# Designing a nanobody against a Bacillales post-transcriptional regulator

Target, a post-transcriptional regulator from Bacillales (possibly one domain of it): METDDRPMTEEEWVATIEYLCNSKAEEFHLFGYEHVSGEEIWLCVSEKYGKTGQPAKHQVVNDILSLKVTKFMNFMTLSAFKGTHF

Starting nanobody, numbered sequentially along its chain: QVQLVETGGGLVQPGGSLRLSCAASGFKLFEFSMGWARQVPGKGLEWVSRINPFNRTYYQDSVKGRFTISRDNAKSTVYLQMNSLKPEDTAVYYCAKITEIGGRETVLWGQGTQVTVSS

Modelled complex:
């Protein structure tokens, strides 16, 4: 009898992040933001990890699930300004 | 400062292999899509391969099955394994950091490394 309580592999964890980010993007589509991608969700959530590294898995999950559309839209706005600023 | 430095280019005979490395600094690799493009002499720049933050990979048709992109987030390094090399693969290869926001794509390029496939 093999247990399935083993720790997630890196591949399984990355697939979990992808699923959650895509699901969050679909949630934002319901608010009328139809072109949001899971990659953009990830870029928004992971921005703060650039300084500290990726936190514990449960914290990453919480950060994705708790992301509000207003915070995401602010991120998109600020990122557009940074991209055109010299 | 954000920087991409490619190494591993060189001269190789047809059918040979090379592994290109791209050392990234000034940003965390796991946040971004990364890729490789090449400048063939006398022709324009063409993309070769991409890898997104979720490790989904994409390849130009002419290199599928021969080239493999990968990343090591802990070492901040992107790789391009090139097998079964052909003379038409001769080019300067550039590593790229790719950011797509709201349909706009921004690319940061490295310095490039020369790959020459010749008898």
């Amino acid at each position: 009898m093999e247990t399935d309580d083993r720790p997630m592999t890196e591949e399984e964890w990355v697939a979990t992040i992808e699923y959650l980010c895509n699901s969050k993007a679909e949630e934002f589509h319901l608010f009328g933001y139809e072109h949001v991608s899971g990659e953009e969700i990830w870029l928004c959530v992971s921005e703060k990890y650039g300084k500290t590294g990726q936190p514990a898995k449960h914290q990453v999950v919480n950060d994705i699930l708790s992301l509000k559309v207003t915070k995401f839209m602010n991120f998109m706005t600020l990122s557009a300004f940074k991209g055109t600023h010299f | 400062q954000v920087q991409l430095v490619e190494t591993g280019g060189g001269l190789v005979q047809p059918g040979g292999s090379l592994r290109l490395s791209c050392a990234a600094s000034g940003f965390k690799l796991f946040e971004f899509s990364m890729g490789w493009a090449r400048q063939v002499p006398g022709k324009g720049l063409e993309w070769v391969s991409r890898i997104n933050p979720f490790n989904r990979t994409y390849y130009q048709d002419s290199v599928k099955g021969r080239f493999t992109i990968s990343r090591d987030n802990a070492k901040s390094t992107v790789y391009l394994q090139m097998n079964s090399l052909k003379p038409e693969d001769t080019a300067v290869y550039y590593c790229a950091k790719i950011t797509e926001i709201g349909g706009r794509e921004t690319v940061l390029w490295g310095q490039g490394t020369q790959v020459t496939v010749s008898s």

All structures and binding outcomes here were predicted by computer rather than measured.

## Design 1: S33A and P53G

Carrying S33A and P53G, the nanobody was predicted to bind far more weakly than the starting design, which remained the incumbent. Binder P53 in CDR2 had rested against target W42, while S33 in CDR1 had only grazed target E39. The variant could not be placed reliably. Glycine may have both removed packing and loosened the loop.

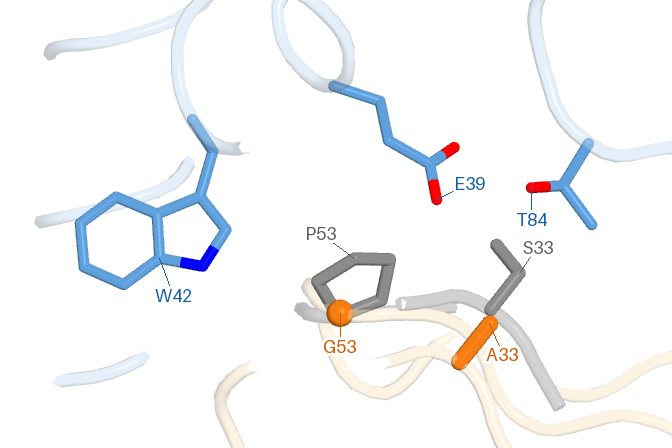
P53G and S33A near target E39, W42 and T84, with old side chains gray, new ones orange and target residues blue. Each close-up shows one of several predicted models, with close polar atoms joined by dashes; the text follows the consensus of the predictions, so the two can differ.

## Design 2: N52D and P53A

The binder bearing N52D and P53A was expected to stick far worse than the incumbent. Binder N52 had hydrogen-bonded to target E39, so aspartate plausibly brought like charges together, while alanine removed the ring that lay against target W42. No dependable structure emerged to test either idea.

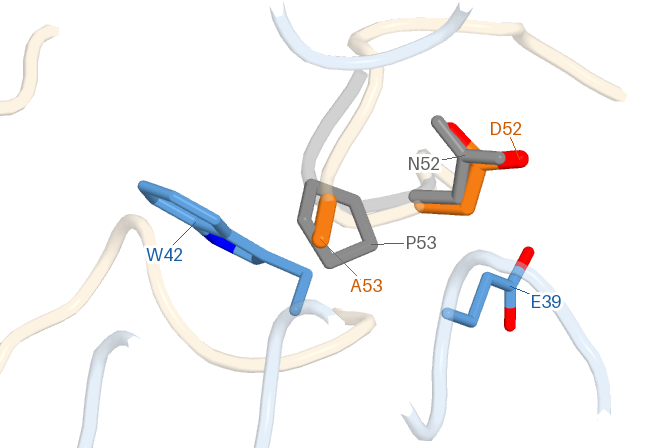
P53A and N52D overlaid on the earlier pose, beside target E39 and W42.

## Design 3: F32I, F54Y and G102A

Predicted affinity with F32I, F54Y and G102A declined steeply. In the incumbent, binder F32 touched target L43, F54 nestled among target I17, E18, C21, G38, E39 and W42, and the backbone of G102 in CDR3 hydrogen-bonded to target E40. The variant's placement was uncertain, and any of the changes could have been responsible.

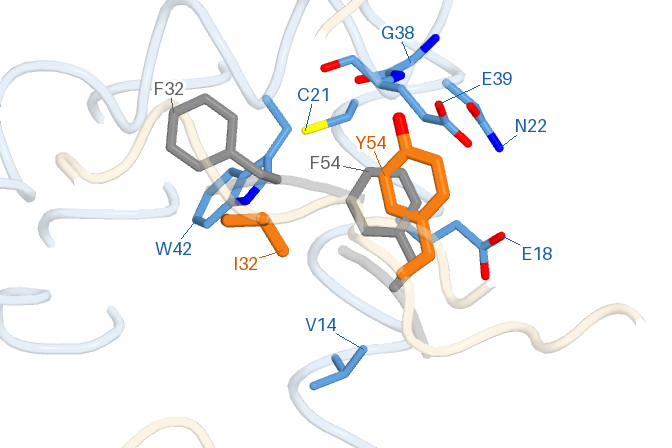
F54Y and F32I overlaid on the earlier pose, with target E18, C21, G38, E39 and W42.

## Design 4: F54Y and G103K

With F54Y and G103K, the nanobody was modelled as a much weaker binder than the incumbent, with no convincing bound arrangement. Binder G103 had merely brushed target E40, whereas F54 was closely surrounded. Its pocket may have lacked room for tyrosine's hydroxyl, although losing a flexible glycine could also have mattered.

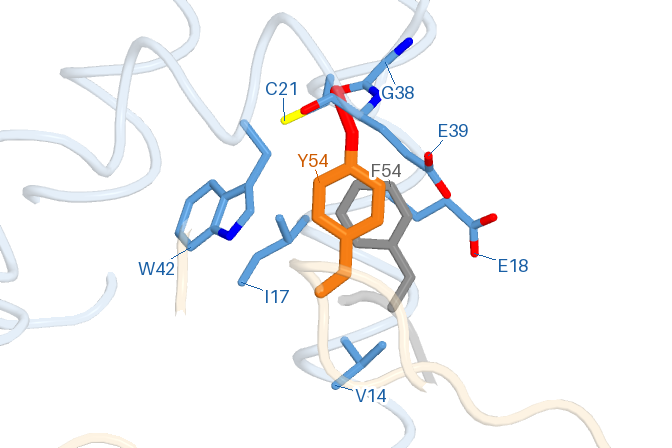
F54Y among target I17, E18, C21, G38, E39 and W42.

## Design 5: K28S and E31I

The binder bearing K28S and E31I was predicted to stick better and became the incumbent. In CDR1, K28 had leaned on target G50, while S28 only skimmed target Y49 and G50. Binder I31 lost glutamate's hydrogen bond to the target G50 backbone but still packed against target S46, and its backbone took over from binder F30 in hydrogen-bonding to target W42. Removing a carboxylate may have suited this acidic target.

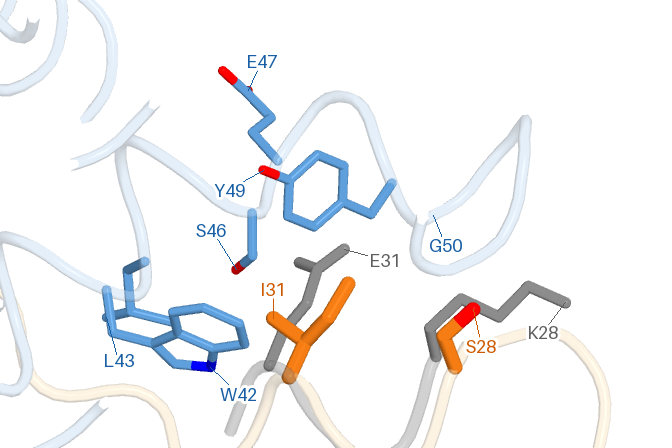
E31I and K28S near target W42, S46, Y49 and G50.

## Design 6: N55V and R104L

Computed affinity with N55V and R104L showed little departure from the incumbent, which was retained. Binder V55 packed against target V14, which asparagine had scarcely reached, while L104 gave up arginine's faint contact with target G83 and T84. These effects may have been small or may have cancelled.

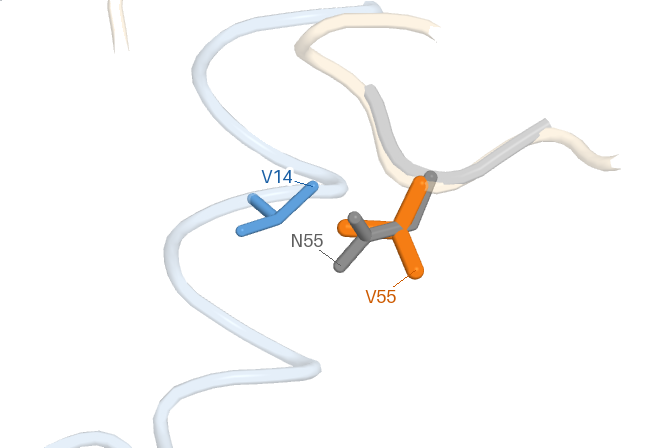
N55V beside target V14.

## Design 7: F30Y and G102R

Carrying F30Y and G102R, the nanobody was predicted to be a weaker binder than the incumbent. Binder Y30 still met target W42 and Q54 but lost target Y49. R102 kept the backbone hydrogen bond to target E40 and added packing against target M76, so the contacts did not clearly explain the decline.

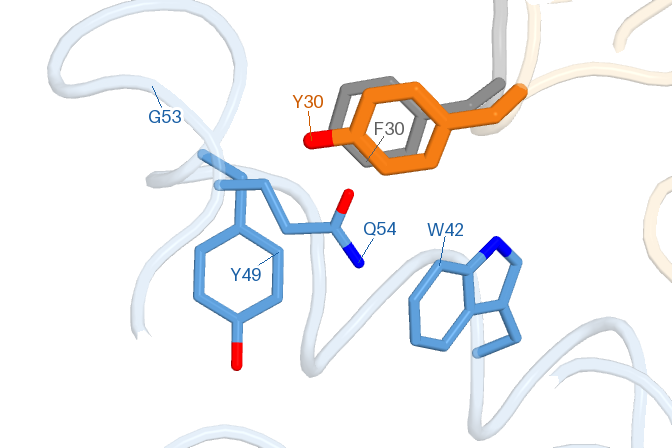
F30Y near target W42, Y49, G53 and Q54.

## Design 8: F54K and R104S

The binder bearing F54K and R104S was expected to stick far worse than the incumbent, and its position was unresolved. Binder R104 had been peripheral, making F54K the likelier cause. Despite the nearby acids, target E18 and E39, lysine probably could not replace a ring packed against target I17, C21 and W42.

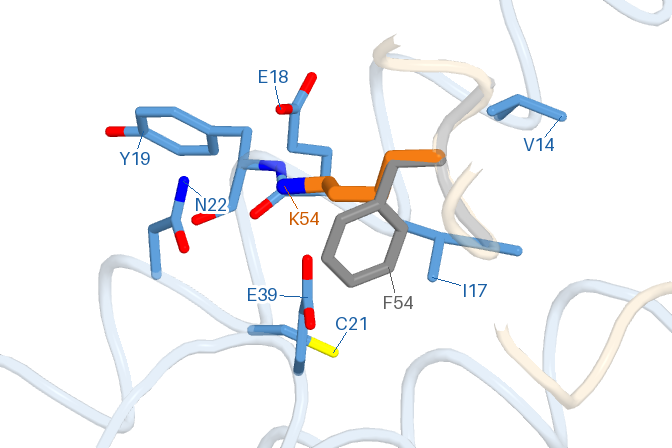
F54K overlaid on the earlier pose, among target I17, E18, C21 and E39.

## Design 9: I31T and F32W

Predicted affinity declined with I31T and F32W. Binder T31 hydrogen-bonded to target S46, where isoleucine had packed, and touched target L43, while the backbone bond to target W42 returned to binder F30. W32 met target L43 as phenylalanine had. A hydrogen bond competing with water may have been a poor trade for nonpolar packing, or tryptophan may have been too bulky.

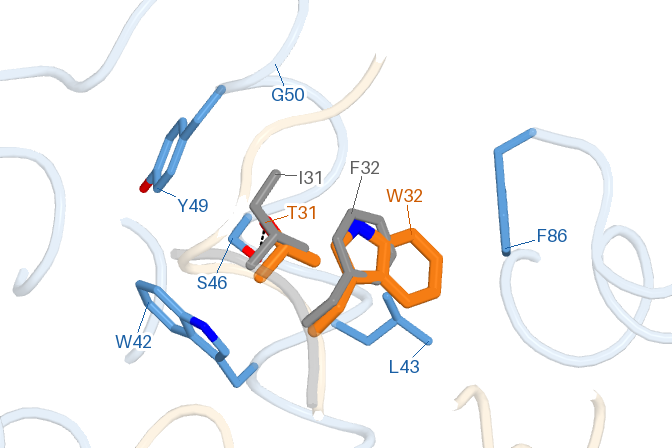
I31T and F32W near target W42, L43 and S46.

## Design 10: S28L and F32Y

Carrying S28L and F32Y, the nanobody was modelled as a stronger binder and became the incumbent. Binder L28 lay against target Y49 and G53, where serine had offered little, although binder F30 lost its own contact with Y49. Y32 preserved the packing on target L43. Leucine's longer nonpolar reach was a plausible explanation, but neither change was tested alone.

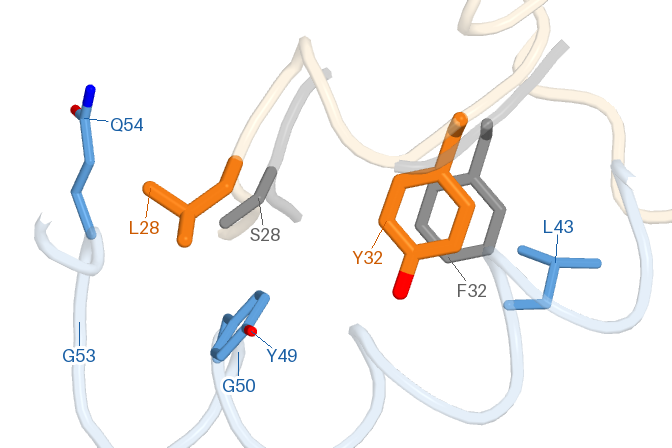
S28L and F32Y near target L43, Y49 and G53.

## Design 11: R56H and I101L

The binder bearing R56H and I101L was predicted to stick about as well as the incumbent, and was not adopted. Binder H56 replaced a salt bridge to target E18 with a hydrogen bond and packing. L101 kept target L43, F75 and M76 while exchanging target S79 for E40. Both substitutes apparently did similar work to the originals.

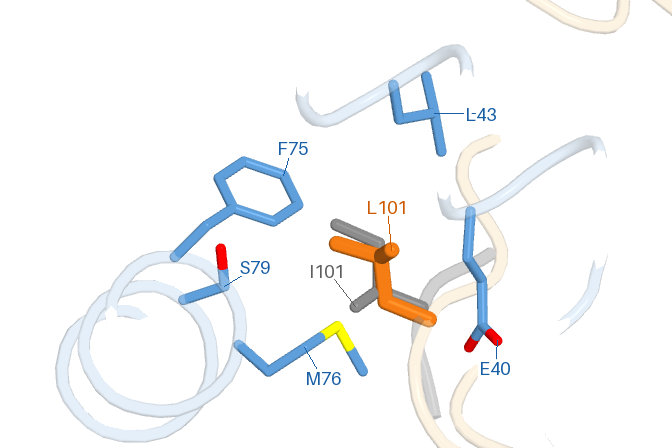
I101L among target E40, L43, F75, M76 and S79.

## Design 12: Y32F, F54Y and I101N

Computed affinity fell far below the incumbent's with Y32F, F54Y and I101N, and no trustworthy complex was obtained. Binder position 32 merely reverted to phenylalanine. Suspicion fell more on the added hydroxyl at 54 and on the polar amide at 101, where isoleucine had covered hydrophobic target L43, F75 and M76.

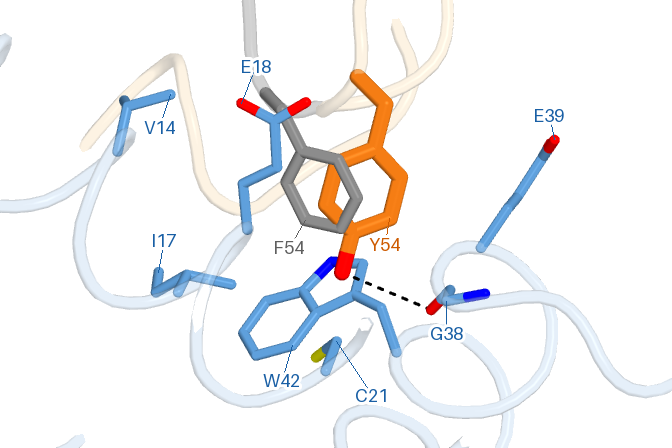
F54Y surrounded by target V14, I17, C21, E39 and W42.

## Design 13: I31P and I101N

Carrying I31P and I101N, the nanobody was predicted to bind far more weakly than the incumbent. Binder P31 still touched target S46, but the backbone bond to target W42 shifted to binder F30, and binder L28 traded target Y49 for G50. N101 hydrogen-bonded to the target M76 backbone yet lost target L43, F75 and S79. Both a rearranged CDR1 and lost hydrophobic packing could have contributed.

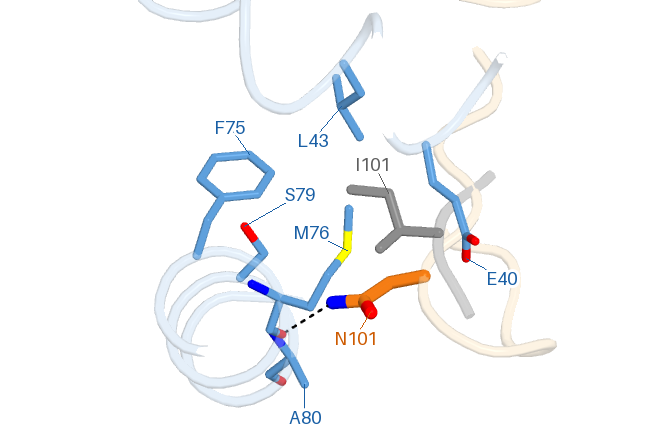
I101N near target L43, F75, M76 and S79.

## Design 14: S33E and F54Y

The binder bearing S33E and F54Y was expected to stick far worse than the incumbent and could not be positioned with confidence. Glutamate at binder position 33 may have repelled target E39. F54Y had now accompanied large losses alongside varied partners, implicating it without isolating it.

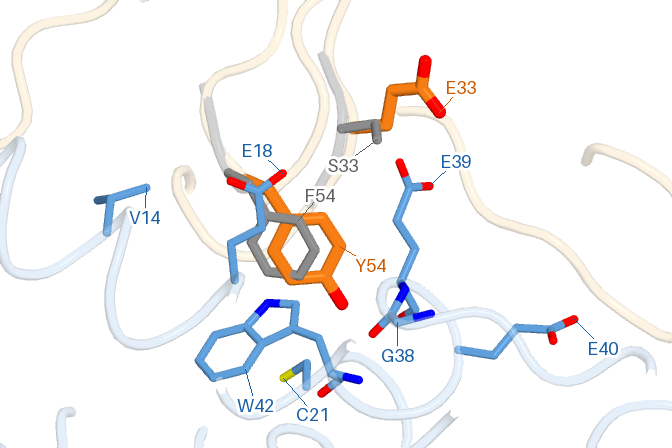
F54Y and S33E overlaid on the earlier pose, with target C21, E39, E40 and W42.

## Design 15: F30W, N52R and P53W

Predicted affinity dropped sharply with F30W, N52R and P53W. Binder F30 and P53 had both pressed against target W42, and N52 had hydrogen-bonded to target E39. Although arginine could complement that acid, enlarging all these side chains probably crowded the site. There was no reliable structure to confirm this.

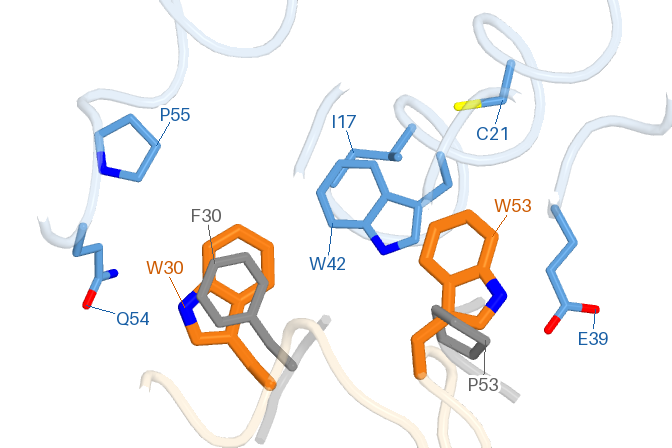
F30W and P53W near target E39, W42 and Q54.

## Design 16: R56K and R104G

Carrying R56K and R104G, the nanobody was modelled as weaker than the incumbent. Binder K56 kept the salt bridge to target E18. In this incumbent, R104 hydrogen-bonded to the target S79 backbone and packed against target G83, and glycine did neither. Binder E100 also came close to the like-charged target E39. Losing R104 may have cost more than in design 6, when it was hardly engaged.

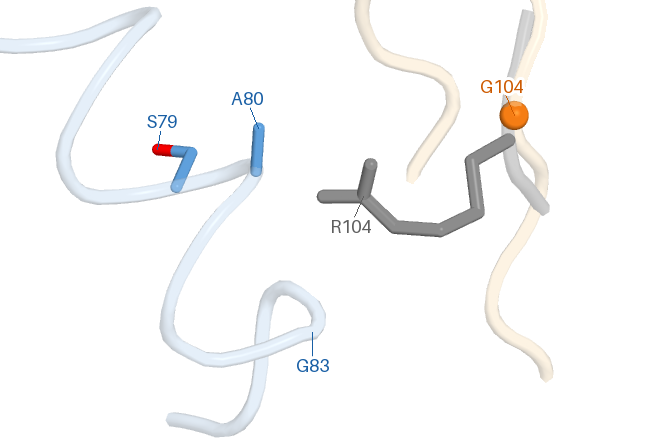
R104G near target S79, A80 and G83.

## Design 17: I31F and R104Y

The binder bearing I31F and R104Y was predicted to stick far worse than the incumbent. Binder F31 packed against target W42, S46 and Y49 but lacked the backbone bond to W42, while Y104 left target S79 and G83 for H85.

Elsewhere, binder L28, F30 and I101 lost target Y49, Q54 and F75, respectively, and binder E100 approached target E39. New contacts from binder F30 to target I17 and binder T99 to target L43 apparently did not compensate. The added rings may have displaced well-seated neighbours.

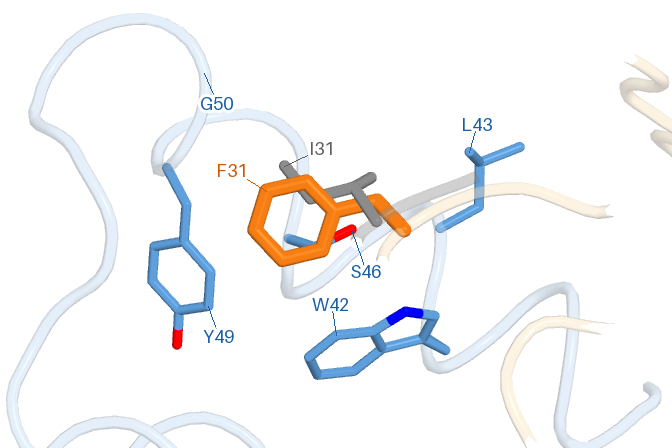
I31F near target W42, S46 and Y49.

## Design 18: S33A, T99I and T106N

Computed affinity improved with S33A, T99I and T106N, making this the incumbent. Binder T99 had only grazed target L43, whereas I99 packed against target F86. N106 reached target T84, where threonine had made no lasting contact, and A33 gave up a faint touch on target E39. Extending CDR3's grip onto the target's terminal loop plausibly helped. The presence of S33A here also pointed to P53G as the likelier problem in design 1.

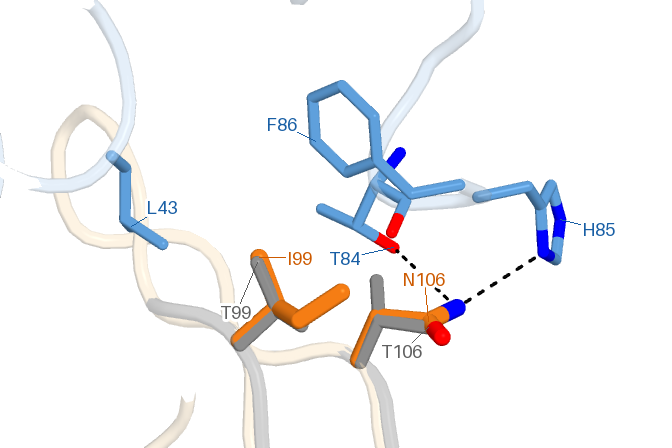
T106N and T99I near target L43, T84, H85 and F86.

## Design 19: F30V and R56G

Carrying F30V and R56G, the nanobody was predicted to be a far weaker binder than the incumbent. Binder V30 made a backbone hydrogen bond to target W42 but lost the ring's packing against target W42 and Q54. G56 lost the salt bridge to target E18. Either truncation could have driven the decline.

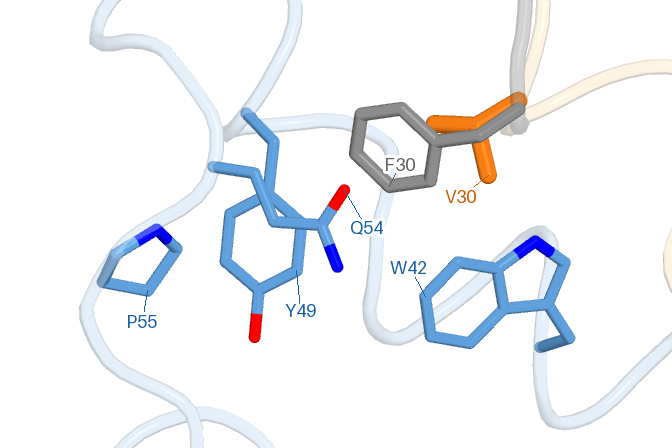
F30V near target W42, Y49, Q54 and P55.

## The resulting nanobody

Design 18 was the best overall, with a confidently modelled interface and far better predicted binding than the start. It carried K28L, E31I, F32Y, S33A, T99I and T106N, accumulated through designs 5, 10 and 18.

Final sequence: QVQLVETGGGLVQPGGSLRLSCAASGFLLFIYAMGWARQVPGKGLEWVSRINPFNRTYYQDSVKGRFTISRDNAKSTVYLQMNSLKPEDTAVYYCAKIIEIGGRENVLWGQGTQVTVSS

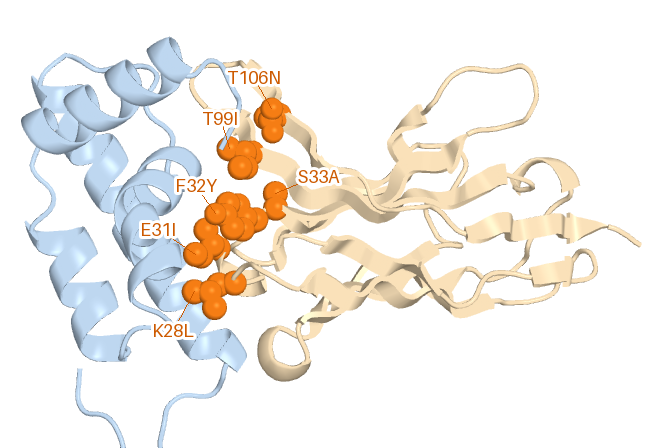
The final complex, with the target pale blue, the binder pale orange and side chains that differ from the start as orange spheres.

## What this target wants from a binder

Because changes always came in groups, preferences at single positions remained inferences. The predictions favored keeping the CDR2 core: F54 in the pocket between target helices, P53 against target W42, and neutral N52 bonded to target E39. Binder position 56 appeared to need a polar partner for target E18, such as arginine or histidine.

In CDR1, they favored leucine at 28 against target Y49, phenylalanine at 30 against target W42 and Q54, isoleucine at 31 against target S46, and tyrosine or phenylalanine at 32 against target L43. In CDR3, they favored isoleucine or leucine at 101 on target L43, F75 and M76, with the G102 backbone bonded to target E40, and I99 and N106 reaching target F86 and T84.

They disfavored tyrosine or lysine at binder position 54, new acids near target E39, asparagine at binder position 101, and markedly larger or smaller side chains around target W42.